Nanobody design against E. coli NusB

The target is NusB, a transcription antitermination protein from Escherichia coli O81. The site combines several helices with the loops beside them. Every structure and binding effect described here is predicted by computation, not measured.

Target sequence: MKPAARRRARECAVQALYSWQLSQNDIADVEYQFLAEQDVKDVDVLYFRELLAGVATNTAYLDGLMKPYLSRLLEELGQVEKAVLRIALYELSKRSDVPYKVAINEAIELAKSFGAEDSHKFVNGVLDKAAPVIRPNKK

Starting nanobody (VHH): EVQLVESGGGVVQPGGSLRLSCAASGFSISTYNMYWYRQAAGIERELIASIEGKGFIFYVDSVKGRFTISRDNSENTMYLQMNSLRAEDTGLYYCTAISATGYPPSPGEKYAYWGQGTLVTVSS

Structure prediction before any mutation:
Amino acid sequence: MKPAARRRARECAVQALYSWQLSQNDIADVEYQFLAEQDVKDVDVLYFRELLAGVATNTAYLDGLMKPYLSRLLEELGQVEKAVLRIALYELSKRSDVPYKVAINEAIELAKSFGAEDSHKFVNGVLDKAAPVIRPNKK
Amino acid sequence: EVQLVESGGGVVQPGGSLRLSCAASGFSISTYNMYWYRQAAGIERELIASIEGKGFIFYVDSVKGRFTISRDNSENTMYLQMNSLRAEDTGLYYCTAISATGYPPSPGEKYAYWGQGTLVTVSS
């Protein structure tokens, strides 16, 4: 699938995970509602589903990867920033086909597009510390 | 001083409208996530709407379709447009700004700011 379609999948994943993190709904219901309501013709839908399911089933593990590098409690992190980091850490830890630099760069771009002002600096700072632990060879 | 101040509350009949403002001074709301809370008598404060990042919005079901949250970074102000008001919307409305990144954005800024609240009364 084209890189642009994967980028769109990550963007959709931020939006869907935002909703999931704020609701009591099962991730499958969030996914179904998102796909029913949104125009996804330029989106890698399989990758979108992969990101949602992967983050939802590995949430505690992914949160554990970032917690040592947060200055405050995870619960105090904004929902957009949390979703961006969860996606990046999922890709770094579970998707060896996603290059190291791509996972980090895509996270920074998501934070620029969707996060609060300057959140990309925060996201970059967390990943600069967490990513080498996950992938010591930076591949 | 650095503060967050609500305004626009008042008495209104059922079916009426009010527009609440939440103005920040001494810090920029662009680096914060913003929230409206409501507290009715004898009930714990509840989140009713949020606006995060570049327009990620959440509403609780009881206000969805009737209330609209928005923010204007150039005016350093968040708004809550409340339409089709009901008696159960009566309460003290608070805004809050909470850091998106887990730490104060600048020296001298706080992780979180709360307003004093503005009273909304919906009565026939």

Numbering runs sequentially along each chain, with no antibody scheme. In the starting design, CDR1 lies against target E117, CDR2 covers the surface around target Y18, V80 and F114, and CDR3 reaches target R72, G78 and F122. Each mutant is built on and compared with the baseline, the best design so far.

The first mutant carries I57T in CDR2, where the isoleucine only grazes target Y18. Predicted binding is essentially unchanged, and the starting design remains the baseline. Threonine grazes Y18 too, and although a few contacts shift elsewhere, this side chain seems to contribute little.

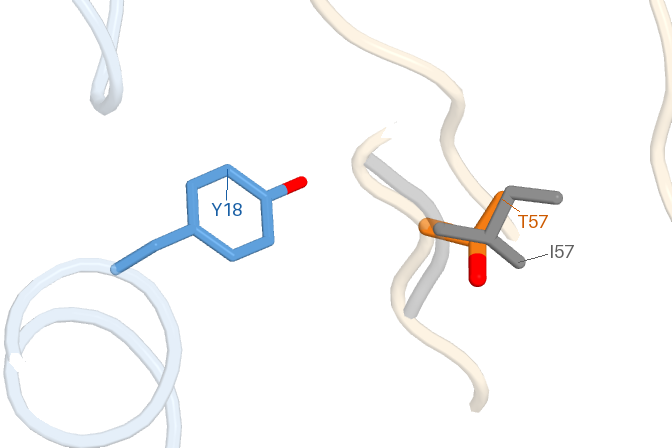
I57T beside target Y18, with the old side chain gray, the new one orange and target residues blue. These views use one predicted model apiece and draw its polar contacts as dashes; the description keeps to bonds found in a majority of the models.

The next mutant pairs I57T with P105R, replacing a CDR3 proline that has no lasting contact with the target. It is predicted to bind more tightly, and both changes enter the baseline. R105 rests against target E117 and forms salt bridges with E117 and D118. Since I57T alone is neutral, P105R probably supplies the gain, though this could reflect release of proline's backbone constraint rather than the added charge.

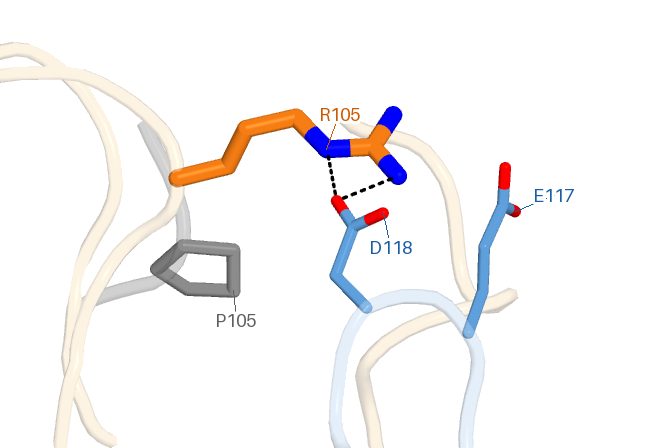
P105R with target E117 and D118.

F56M changes a CDR2 residue whose ring sits among target V14, Q15, Y18, V80 and F114, and whose backbone hydrogen-bonds to Y18. The change is predicted to weaken binding greatly and is dropped. The nanobody can no longer be placed reliably. A flexible methionine probably fills this largely hydrophobic pocket less well than a flat ring.

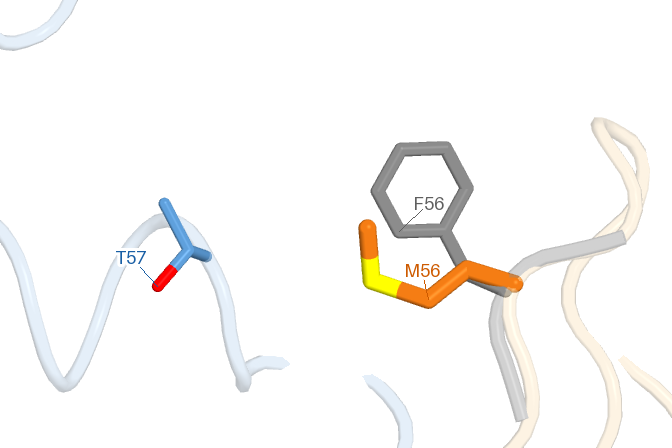
F56M near target T57, with the baseline binder overlaid on the mutant.

In K54Y, tyrosine replaces a CDR2 lysine that lies against target F114 and hydrogen-bonds to the backbones of K112 and G115. The predicted effect is strongly negative, so lysine stays. Of this residue's contacts, only a backbone-to-backbone bond with F114 survives. Lysine's slender chain and terminal amine likely reach backbone carbonyls that a rigid ring cannot.

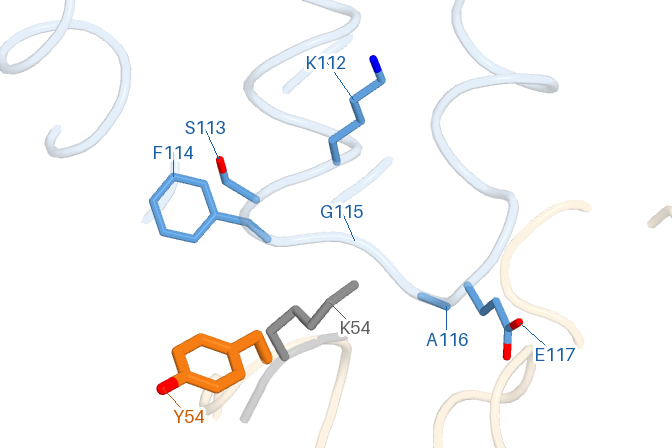
K54Y with the target stretch from K112 to E117.

N33Y and E52L come together. Binder N33, in CDR1, brushes target G78 and E81. Binder E52, in CDR2, contacts target Y18 and Q79 and hydrogen-bonds to the Q79 backbone, but lies near the like-charged E81. The pair is predicted to destabilize the complex severely and is discarded. No dependable pose emerges. Added bulk at 33 or a lost hydrogen bond at 52 could be responsible, and the two cannot be separated.

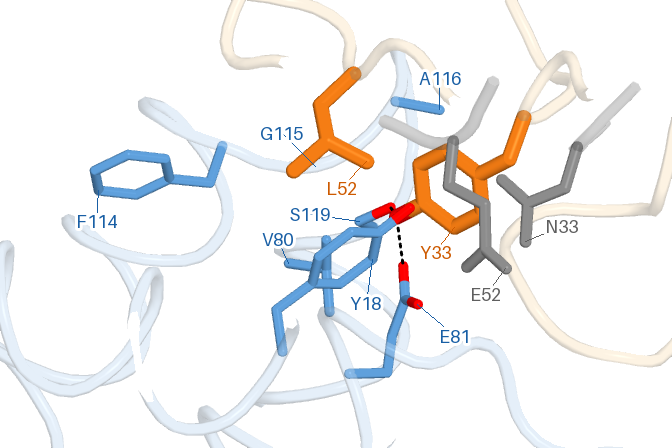
N33Y and E52L with target residues including Y18, V80, E81 and F114.

F56W puts a larger aromatic where phenylalanine meets target Y18, V80 and F114. This mutant is predicted to bind far more weakly, and the baseline stands. Its placement is uncertain, but the result suggests that the pocket has little room for a double ring.

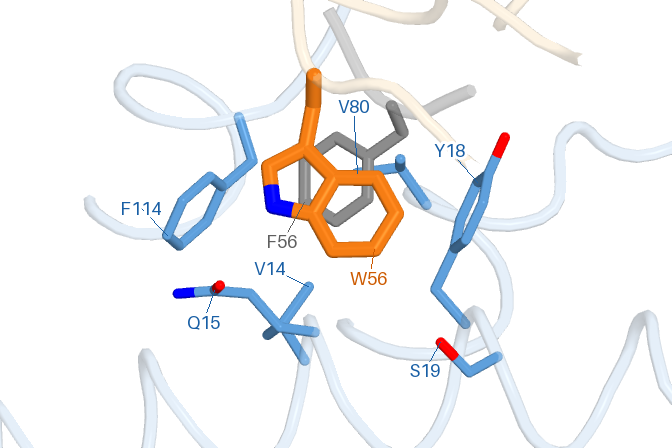
F56W with target V14, Q15, Y18, S19, V80 and F114.

F56I swaps the same ring, between target Y18 and F114, for a branched aliphatic chain. It is predicted to impair binding sharply and is not kept. Again the binding geometry is unresolved. Hydrophobicity alone appears insufficient without phenylalanine's shape.

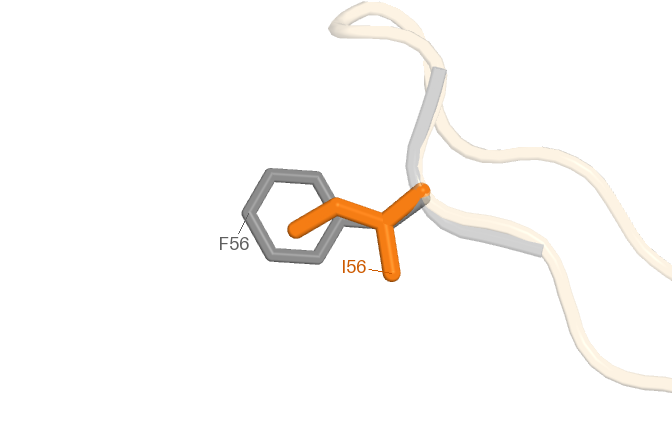
F56I, with the baseline binder overlaid on the mutant.

Y103A trims a CDR3 tyrosine that, in the baseline, leans on target S71. The change is predicted to strengthen binding and joins the baseline. Alanine hardly reaches S71, but the backbone of neighboring binder G102 now hydrogen-bonds to it. Removing the ring may let the loop settle more comfortably.

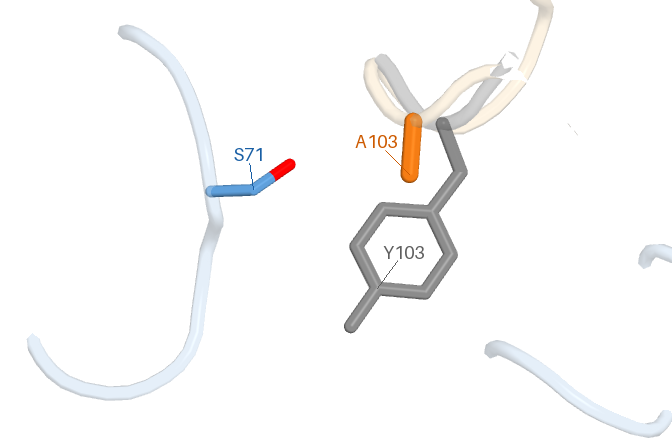
Y103A beside target S71.

Another mutant combines F56M, in the pocket by target Y18, with T101A, at a CDR3 threonine touching target S119 and F122. Its predicted effect is large and negative, and neither change is retained. There is no trustworthy pose to inspect. F56M was already damaging alone, so the cost of T101A is unknown.

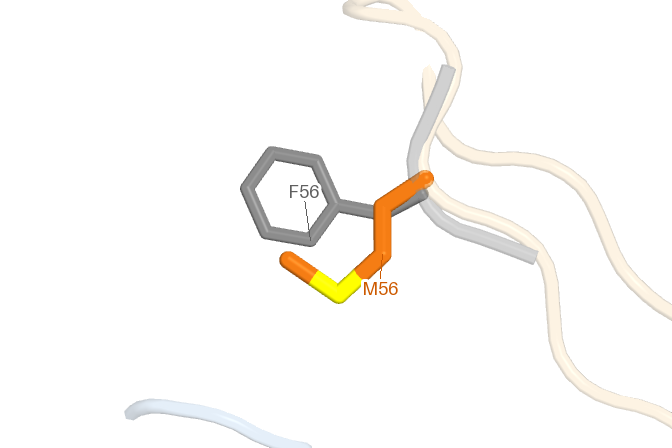
F56M in the mutant that also carries T101A, with the baseline binder overlaid.

G55R adds a long side chain at a CDR2 glycine with no persistent target contact. The predicted effect is about neutral, leaving the baseline as it is. Arginine lies against target F114, while binder K54 loses its bond to target K112 and binder E52 trades its bond with target Q79 for one with Y18. Gains and losses may cancel.

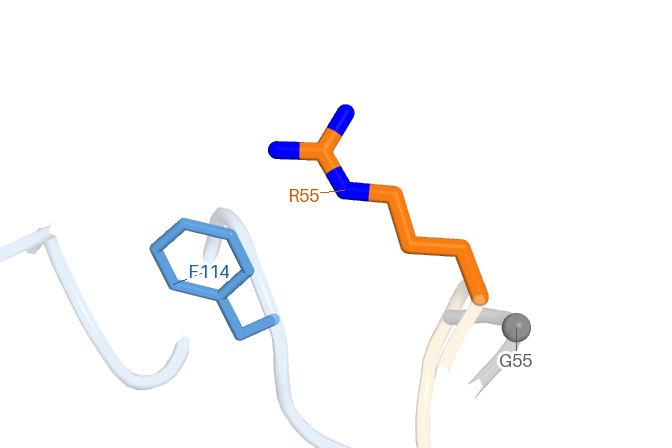
G55R beside target F114.

R105A removes the CDR3 arginine, which at this stage forms a salt bridge with target D118. It is predicted to improve binding slightly and is carried forward. Alanine makes no regular contact, so the contacts do not explain the gain. The salt bridge looks dispensable, and the earlier benefit at this position may have come from losing proline.

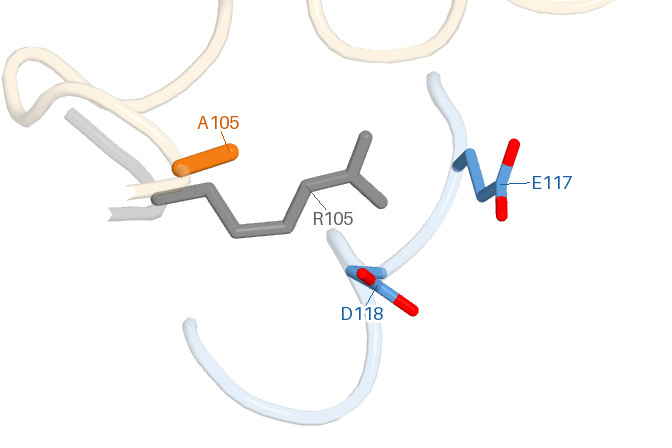
R105A with target E117 and D118.

G55R is next combined with F56M, changing both the contact-free glycine and the ring that spans target V14 to F114 across the pocket. The mutant is predicted to bind more weakly and is set aside. Here methionine stays in the pocket but loses V14. R55 touches target F114 and hydrogen-bonds to S113, while binder K54 loses its packing against both. Arginine may help hold the pose without making up for the ring.

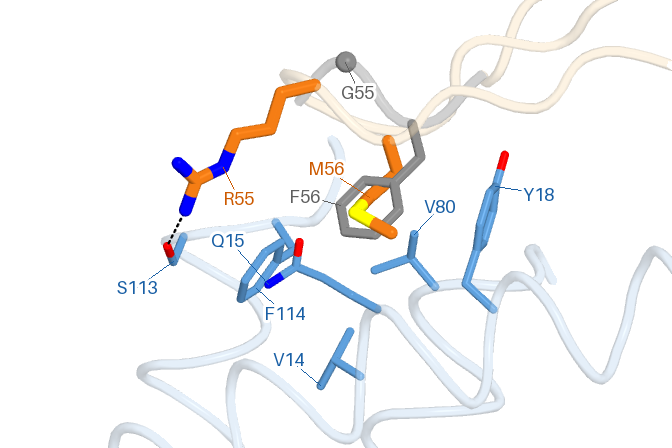
G55R and F56M with target V14, Q15, Y18, V80, S113 and F114.

S50L with F56M alters two CDR2 residues by target Y18: the serine just skims it, while the phenylalanine presses against it. Together they are predicted to weaken binding greatly, and the baseline holds. The nanobody adopts a different pose, with L50 against target A60 and Y61 and M56 lacking a stable partner. The altered CDR2 apparently no longer suits the original site.

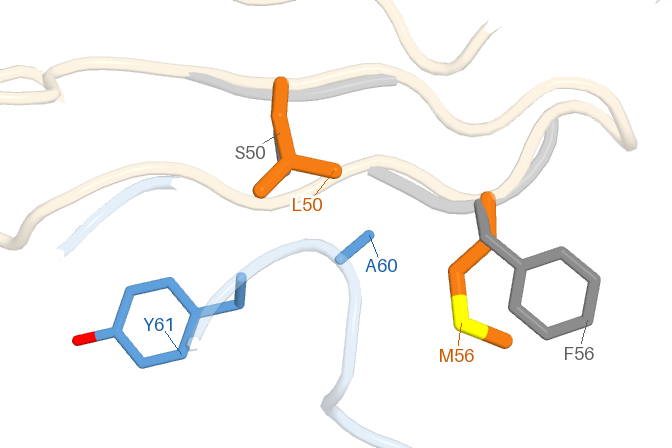
S50L and F56M with target A60 and Y61, and the baseline binder overlaid on the mutant.

T101S removes a methyl group from the threonine that contacts target S119 and F122. This is predicted to destabilize the complex, so threonine stays. Serine keeps F122 but loses S119, and binder Y111 loses its hold on target E76. The methyl probably helps seat CDR3 as well as filling space.

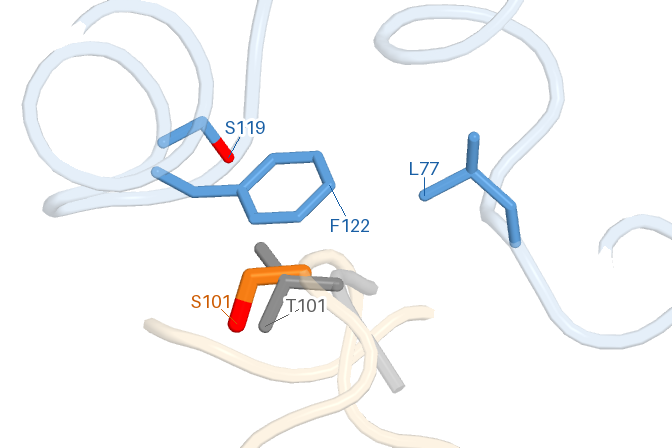
T101S with target L77, S119 and F122.

S50L alone enlarges the serine at the edge of target Y18. The mutant is predicted to bind much more weakly and is dropped. Even with F56 present, no convincing pose is found, suggesting that leucine crowds this part of the interface.

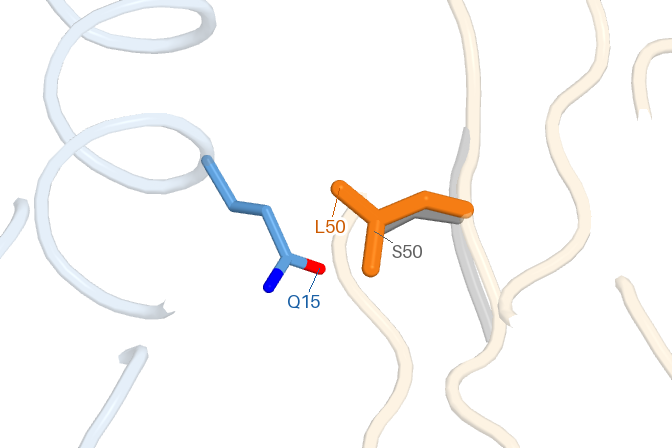
S50L near target Q15, with the baseline binder overlaid on the mutant.

The best design overall is the baseline reached with R105A. It differs from the start by I57T, Y103A and P105A and is predicted to bind far more tightly, with a confidently modelled interface.

Final nanobody: EVQLVESGGGVVQPGGSLRLSCAASGFSISTYNMYWYRQAAGIERELIASIEGKGFTFYVDSVKGRFTISRDNSENTMYLQMNSLRAEDTGLYYCTAISATGAPASPGEKYAYWGQGTLVTVSS

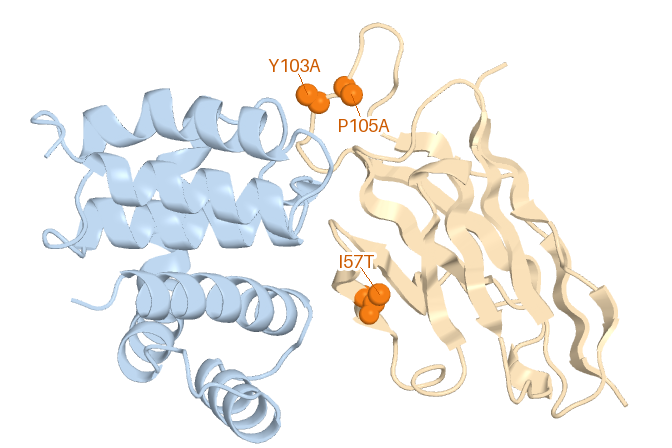
The final complex, with NusB pale blue, the nanobody pale orange and the side chains changed by I57T, Y103A and P105A as orange spheres.

The predictions favor a binder anchored by CDR2, with phenylalanine at 56 in the pocket formed by target V14, Q15, Y18, V80 and F114, lysine at 54 reaching the target backbone, and a small serine at 50. In CDR3 they favor threonine at 101 against target S119 and F122. Binder S30 and T31 on target E117, F58 on L22, A100 on G78 and Y111 on R72 and E76 also line the interface, though none is varied.

The predicted gains lie at the periphery, where alanine suits binder positions 103 and 105 and a salt bridge to target D118 appears unnecessary. The predictions argue against reshaping F56, placing tyrosine at 54 or leucine at 50, shrinking T101, and combining N33Y with E52L.